A loop glutamate, set between a glutamine and a second glutamate, was the most distinctive residue of this site on the metal-sulfur cluster biosynthesis protein YuaD. Nearby helices added arginines, leucines and alanines to the surface facing the binder, a nanobody.

Target sequence: MTVPSNSPGADLFGEPVPLPPQRFEARLAGTLIADGAGFETRAVPSLSVTLEGVPGDRHAGHARPADSRVPWYPRGTPIRNARQLSIVAPDELAEIARRLGVPEVRPEWIGANLVIEGVSRLTRLPPGTRLHFAGGAALAVEGENAPCRHAGRAVGDHFPSQEELDLAFVRAAKGLRGLVAWVERAGDLLAGTGIDVRVPEQRLWTC

Starting nanobody: DVQLQASGGGSVQAGGSLRLSCVASQNIAILNTVGWYRQVPGSQRERVALIVNMVILYAGSVEGRFTISRDNAKNSIYLQMNNLKPEDSAVYYCRAKRGTEYWGQGTQVTVSS

Here is the predicted structure of the unmutated complex.
Amino acid sequence: MTVPSNSPGADLFGEPVPLPPQRFEARLAGTLIADGAGFETRAVPSLSVTLEGVPGDRHAGHARPADSRVPWYPRGTPIRNARQLSIVAPDELAEIARRLGVPEVRPEWIGANLVIEGVSRLTRLPPGTRLHFAGGAALAVEGENAPCRHAGRAVGDHFPSQEELDLAFVRAAKGLRGLVAWVERAGDLLAGTGIDVRVPEQRLWTC
Amino acid sequence: DVQLQASGGGSVQAGGSLRLSCVASQNIAILNTVGWYRQVPGSQRERVALIVNMVILYAGSVEGRFTISRDNAKNSIYLQMNNLKPEDSAVYYCRAKRGTEYWGQGTQVTVSS
């Protein structure tokens, strides 16, 4: 038995019918912080967030300097920081590991802040999805966290006997690397607790 | 110990196609990395295409024109080369690695303008 994917029917005028909003529960399996000198995060029991993100985390701030992900701005241009938290799913990390032929890819290695279970194809959650956490925080999904060679090198450093893992990671992690999000409402993120996932109506723009 | 036998080279005019084959003496399913390299005399051997477990990597100069594949049942690695250019002329070597590195003898590809 298959359920139709995100292919809506058509209305009276031949326009695609929007996909309705959805609401379901998920689990916050882990919380991590990058408060050291490097890219990697470390597991902690909880995070407290403000509208500037995770205090002490390397991606905290209201603004961030523009980088290669926003090539239409000069590097260093102050822009709104919509990448305050990196979110991953264990099943997506396991699939990356399988494609690479390595035993695992750990959230810490790729700088993740949150590990979320119970969301099918987490990386495909649409922008605008709201995550409401039992500890009071709310996050807004900005979108997919496209895999980069820096994260690939971080994974490769854990498997020095295997070559080209930095490049292979970029290919293997496409559509599996998770999400970036920003803090909509301050509060706590408590590992082991529930998440109320609120997916907005999805309207396909077809000009 | 793995022995690799490359074949399928030859002469072709620009725009033509060739298919290289590499037969391994052992089950290639256990090899993490397999691929094709090429070398022009006086130059370093360069990567053309690799399969790293399930991930495929191509050199930028061949992406879209070459396709690497493997057939574990036939212990074979293939390189389909389409829209060949004179600069693709080289000796092509298959390579496999699982800790130890194994190379085929090479097969000459010559593309005339």

All structures were modelled, and every effect on binding described here came from calculation rather than experiment. Residues are numbered sequentially along each chain, not by an antibody scheme.

In the starting model, R95 and K97 of the binder's CDR3 formed salt bridges with that glutamate, E163, while framework residues R47 and E63 paired with target E164 and R171, respectively. CDR2 lay against target R98 to G101 and the helical residues L167, A168, R171 and A172. Each mutant was built on, and compared with, the best design so far, called the reference.

## Mutant 1: N32T, T33N, V55I

N32T and T33N in CDR1, with V55I in CDR2, were predicted to be neutral overall. Binder position 32 still only grazed target Q162, and I55 covered the same helical residues as valine had. N33 gained a hydrogen bond to the backbone of target E163, but binder E101 came close to that like-charged residue, possibly offsetting the gain. The reference stayed as it was.

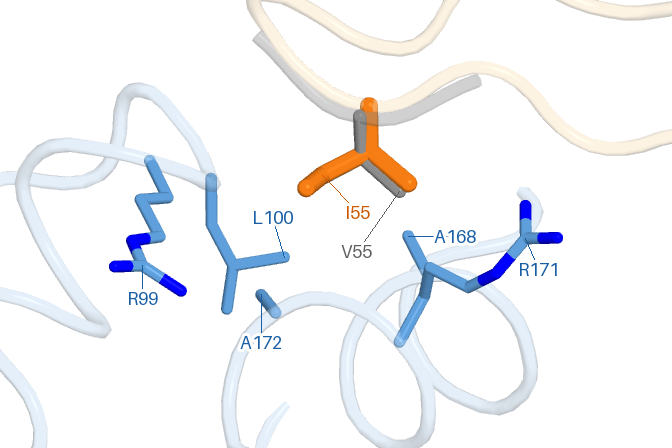
V55I beside target R99, A168, R171 and A172, with the old side chain gray, the new one orange and target residues blue. Throughout, dashed lines are the polar contacts of just the one model drawn; the text counts only contacts that most of the models share.

## Mutant 2: T33S, N53G, R98E

With T33S, N53G and R98E, one in each CDR, the nanobody was predicted to bind more tightly and became the reference. G53 gave up the asparagine's packing on target L100 and G101, while binder N32 now hydrogen-bonded to the L100 backbone and rested on G101. Removing the side chain may have let CDR1 settle there.

S33 and E98 made only marginal contact. Binder Y37 gained a hydrogen bond to target E163, K97 lost its salt bridge, and V55 came off target R99. No single replacement could be credited.

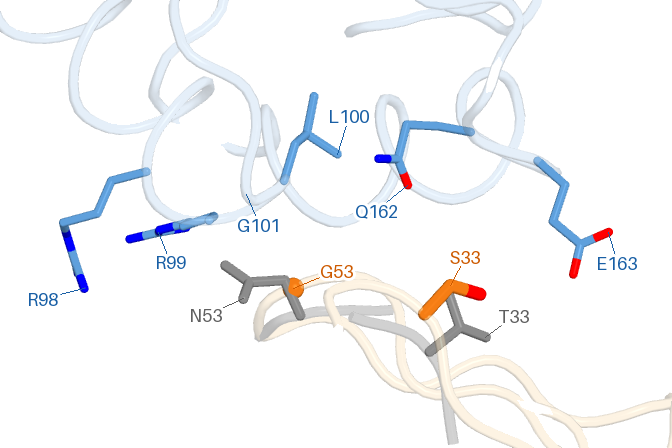
N53G and T33S with target R98 to G101, Q162 and E163.

## Mutant 3: L50K, R95N, E98Y

The combination of L50K in CDR2 with R95N and E98Y in CDR3 was predicted to be strongly deleterious and was dropped. K50 exchanged leucine's packing on target E163 and E164 for a salt bridge to E164. However, E163 lost its salt bridge with binder R95 and its hydrogen bond with Y37, and Y98 found no stable partner. The new charge pair apparently could not make up for deserting E163.

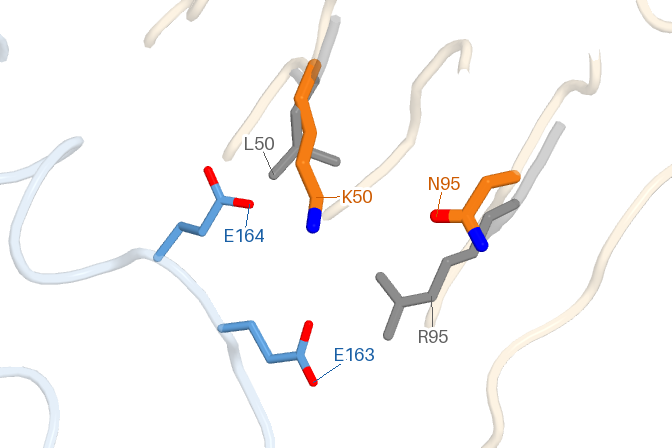
L50K and R95N next to target E163 and E164.

## Mutant 4: I28L, K97F

I28L in CDR1 and K97F in CDR3 were together predicted to be beneficial, and both were carried forward. The lysine had by now only brushed target S161, whereas F97 packed against Q162 and E163, whose methylene groups can support a ring despite their polar tips. Binder G99 gained a backbone hydrogen bond with S161, and S33 settled against E163.

Binder Y37 and L50 lost contact with target E163, as did L57 with L167. Since position 28 had no steady target contact before or after, the phenylalanine was the likelier cause of the gain, though it was not tested alone.

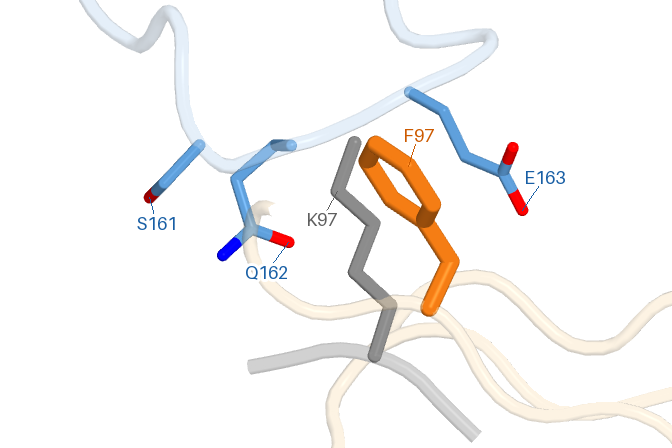
K97F alongside target S161, Q162 and E163.

## Mutant 5: A29S, L31F, I56V

By the model, A29S and L31F in CDR1 plus I56V in CDR2 made binding more likely, giving a new reference. Neither CDR1 position made lasting contact with the target, and V56 kept the backbone hydrogen bond to target R171 that isoleucine had made. The contacts did not explain the improvement.

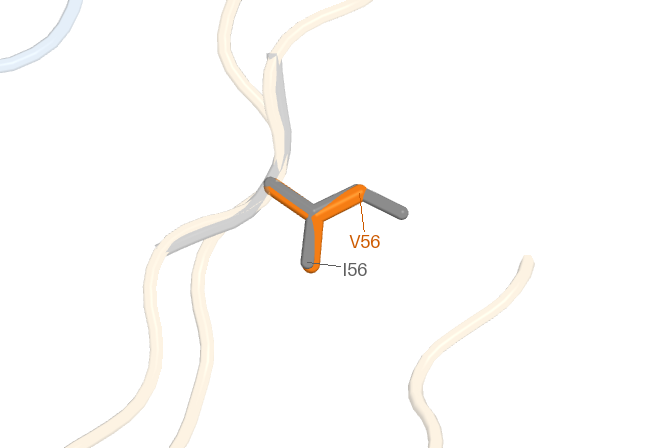
I56V, with no target residue near enough to be drawn.

## Mutant 6: G53S, F97K, G99Q

The mutant carrying G53S, F97K and G99Q was predicted to bind much more weakly and was set aside. In CDR2, S53 hydrogen-bonded to the backbone of target R99 and leaned on L100, but binder N32 lost its bond to L100 and its packing on G101 and Q162. This fitted the idea that a side chain at 53 competes with N32 for space. In CDR3, K97 scarcely reached target E163, and Q99 lacked glycine's backbone bond to S161.

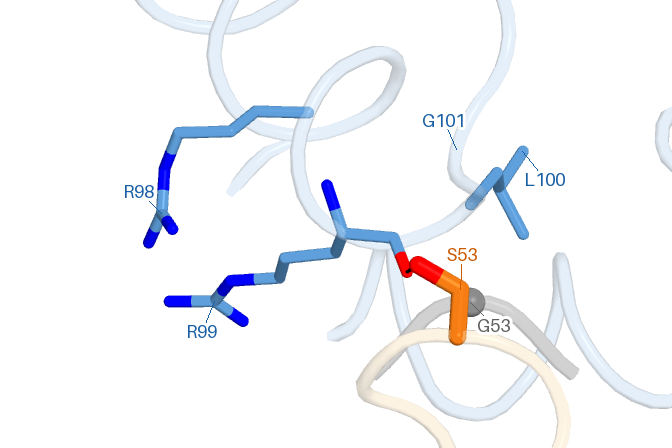
G53S beside target R98, R99, L100 and G101.

## Mutant 7: V56P, F97V, E98N

V56P in CDR2, combined with F97V and E98N in CDR3, was predicted to be deleterious, so the reference stood. Proline preserved the backbone bond to target R171, but CDR3 lost much of its hold. Valine seemed too short to reach Q162 and E163, N98 lacked the hydrogen bond that E98 had been making to Q162, and binder G99 parted from S161. New packing by binder L50 on E163 and L57 on E164 evidently did not compensate.

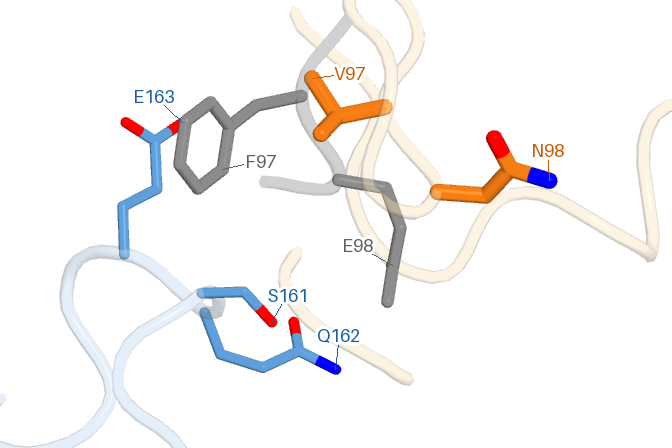
F97V and E98N near target S161, Q162 and E163.

## Mutant 8: L50G, G53D, F97V

L50G, G53D and F97V left the nanobody far less likely to bind, by the model, and were not kept. The complex could not be placed reliably, so only the old contacts offered clues. The replacements removed the leucine lying on target E164, shrank the side chain covering Q162 and E163, and put a charge where glycine had skirted R99 to G101. Any of these might have contributed.

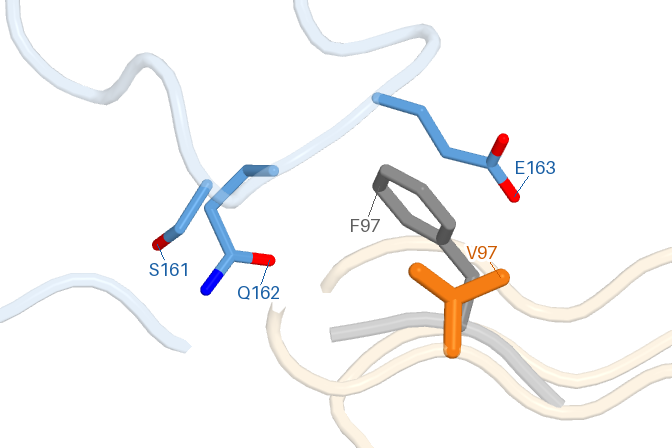
F97V laid onto the earlier design's pose, with target S161, Q162 and E163.

## Mutant 9: N32T, L50W, V56M

Much weaker binding was predicted for N32T, L50W and V56M, and the mutant was discarded. Binder N32 had linked separate target segments, hydrogen-bonding to the L100 backbone and to Q162; threonine, shorter and without an amide, only packed on Q162. The same replacement had been tolerated in mutant 1, before N32 made these bonds.

Bulky W50 hydrogen-bonded to target E164, while binder R47 stopped packing there, and M56 hardly met target R171. Binder F97 and E98 also lost their hold on Q162.

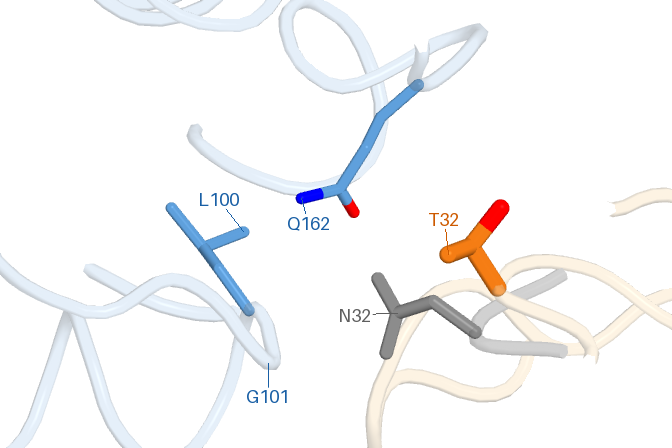
N32T with target L100, G101 and Q162.

## Mutant 10: G53I, L57T, F97W

Together, G53I, L57T and F97W were predicted to be severely deleterious, leaving the reference unchanged. No trustworthy binding geometry emerged. Isoleucine may have crowded target R99 to G101, threonine offered less nonpolar surface than the leucine that had rested on R171, and tryptophan may have fitted poorly over Q162 and E163.

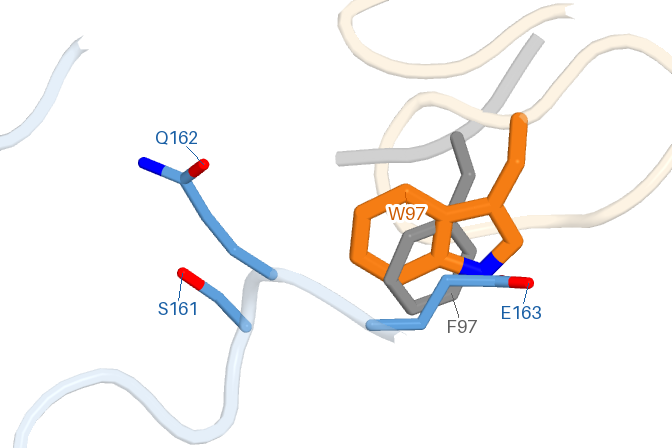
F97W with target S161, Q162 and E163.

## Mutant 11: M54D, V55M, E98L

With M54D and V55M in CDR2 and E98L in CDR3, the nanobody was predicted to bind more weakly and was not adopted. D54 formed a salt bridge with target R98 and kept the backbone bond to R99, while M55 extended its packing to R99. However, binder L98 traded a hydrogen bond to Q162 for packing on S161. Binder N32 also switched to the E163 backbone, losing its bonds to L100 and Q162 and its contact with G101, which may have outweighed the local gains.

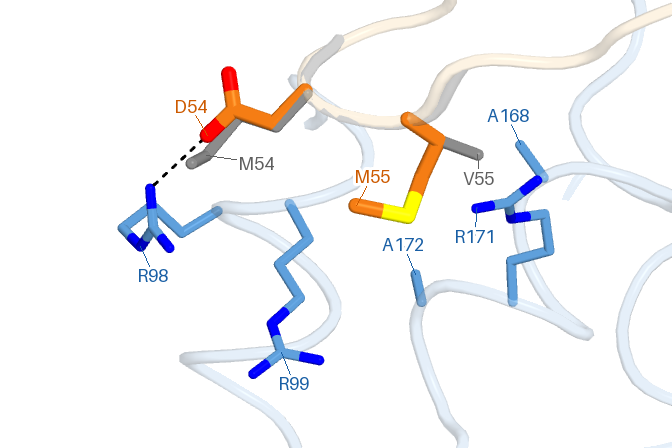
V55M and M54D among target R98, R99, A168, R171 and A172.

## Mutant 12: N32T, S33G, E98Y

The model rated binding far less likely after N32T, S33G and E98Y, and none was retained. In CDR1, T32 again merely packed on target Q162, and G33 lost the serine's hydrogen bond and packing with E163. Y98 lay against S161 and Q162 without glutamate's hydrogen bond, and binder F97 slipped off Q162. Gains elsewhere, including a salt bridge from binder R95 to target E164, seemed a poor substitute for this polar network.

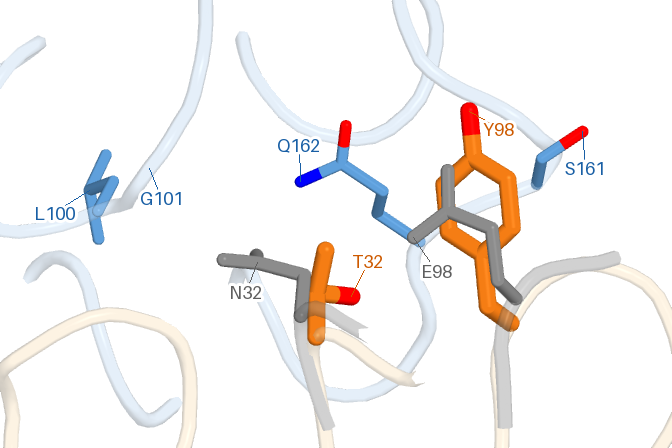
N32T and E98Y near target L100, G101, S161 and Q162.

## Mutant 13: F97Y, G99P

The CDR3 pair F97Y and G99P was predicted to be highly deleterious and went no further. Tyrosine covered target Q162 and E163 as phenylalanine had, while P99 touched S161 without the backbone hydrogen bond. Proline has no amide hydrogen and restricts the backbone, making it a plausible cause, although a cost from the tyrosine hydroxyl could not be excluded.

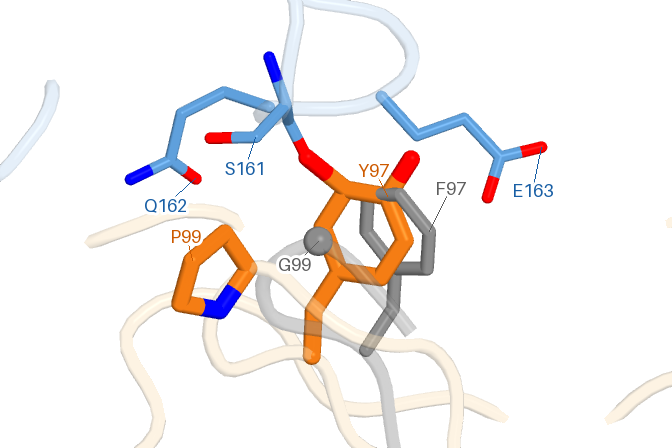
F97Y and G99P beside target S161, Q162 and E163.

## Mutant 14: S33D, F97Y, G99T

S33D, F97Y and G99T gave a nanobody predicted to bind far more weakly, so the reference held. D33 lost serine's hydrogen bond to target E163, perhaps repelled by the like charge. Y97 shifted from E163 toward S161 and bonded to its backbone, but T99 made no lasting contact, and binder E98 lost its bond to Q162. Like glutamine and proline, threonine at 99 failed to reproduce glycine's backbone pairing.

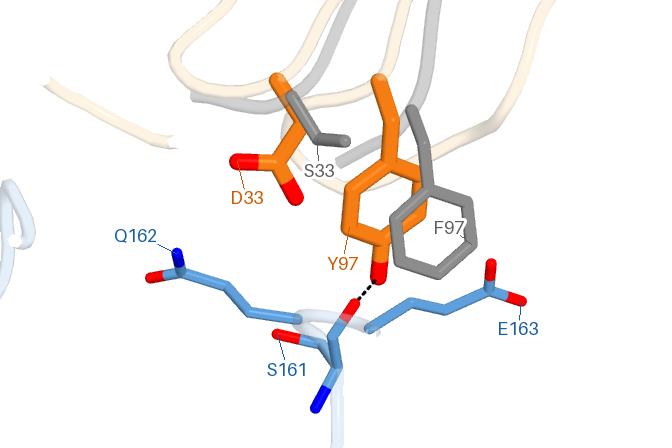
F97Y and S33D with target S161, Q162 and E163.

## Mutant 15: S33R, L50M, V55P

A strongly deleterious effect was predicted for S33R, L50M and V55P, which were left behind. R33 hydrogen-bonded to target Q162 and the E163 backbone but formed no salt bridge, and binder N32 and F97 stopped packing on Q162, possibly displaced by its bulk. M50 lay on E164 much as leucine had. P55 kept the target's A168 and A172 but lost R171, and neighbouring M54 came away from target R98.

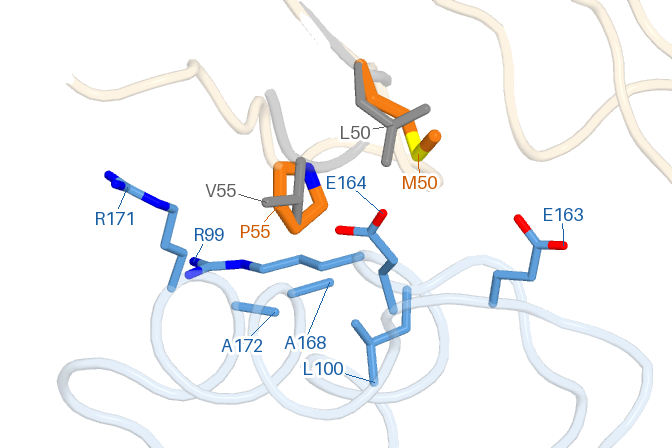
V55P and L50M with target E163, E164, A168, R171 and A172.

## Mutant 16: V52T, F97D, E98D

By the model, V52T, F97D and E98D made the nanobody much less likely to bind, and the reference was retained. T52 exchanged nonpolar contact with target A168 for a hydrogen bond to Q162. D97 only skimmed the target loop, D98 had no steady partner, and binder S33 and L50 lost E163 and E164, respectively. Although binder R95 gained packing on E163, E101 also drew near it, suggesting that CDR3 had become too acidic for this surface.

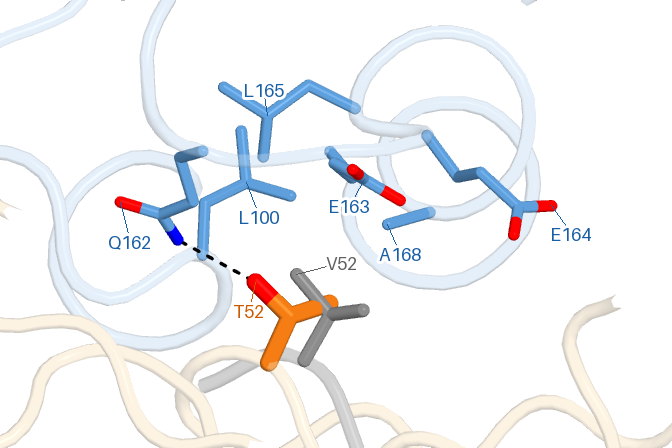
V52T near target L100, Q162 to L165 and A168.

## Mutant 17: M54Q, L57F, Y58M

Tighter binding was predicted for the CDR2 replacements M54Q, L57F and Y58M, and this mutant became the reference. Q54 hydrogen-bonded to target R98, where methionine had only packed, and preserved the backbone bond and packing with R99. F57 spread over target L167, A168 and R171, whereas leucine had rested on R171 alone. Either could have supplied the gain; position 58 remained without steady contact. Binder E98 moved its hydrogen bond from Q162 to S161, and R47 lost packing on E164 but kept its salt bridge.

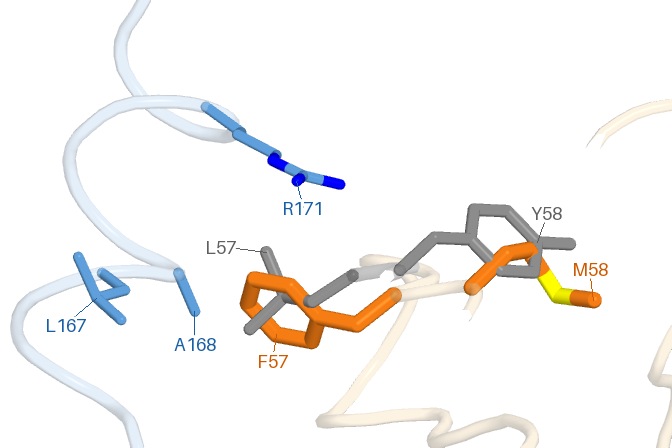
L57F and Y58M with target L167, A168 and R171.

## Overall design and target preferences

Mutant 17 was the best design, predicted to bind much more tightly than the start, with a confidently modelled interface. It carried I28L, A29S, L31F, T33S, N53G, M54Q, I56V, L57F, Y58M, K97F and R98E.

Final sequence: DVQLQASGGGSVQAGGSLRLSCVASQNLSIFNSVGWYRQVPGSQRERVALIVGQVVFMAGSVEGRFTISRDNAKNSIYLQMNNLKPEDSAVYYCRAFEGTEYWGQGTQVTVSS

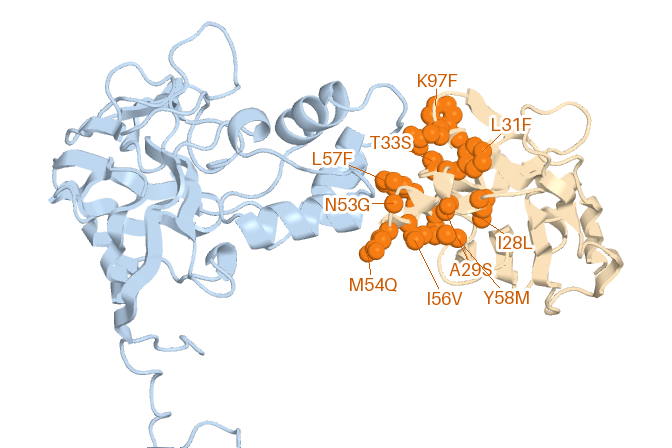
The whole final complex, with the target pale blue, the binder pale orange and side chains that differ from the start as orange spheres.

Because replacements came in groups, preferences at single positions remained inferences. At the target's S161 to E164 loop, the predictions favored binder arginines at 47 and 95 to pair with the glutamates, phenylalanine at 97 across Q162 and E163, and leucine at 50 against E164. Hydrogen bonds came from a small serine at 33, glutamate at 98 and the backbone of glycine at 99. Asparagine at 32 tied this loop to target L100 and G101, apparently helped by glycine at 53.

On the target helices, the predictions favored nonpolar binder side chains, with valines at 52 and 55 and phenylalanine at 57. Glutamine at 54 suited target R98, and the backbones of 54 and 56 bonded to R99 and R171. The changes to avoid, by the model, were side chains at 53 or 99, loss of R95 or F97, charged residues at 33, and new contacts gained at the expense of the network around target Q162 and E163.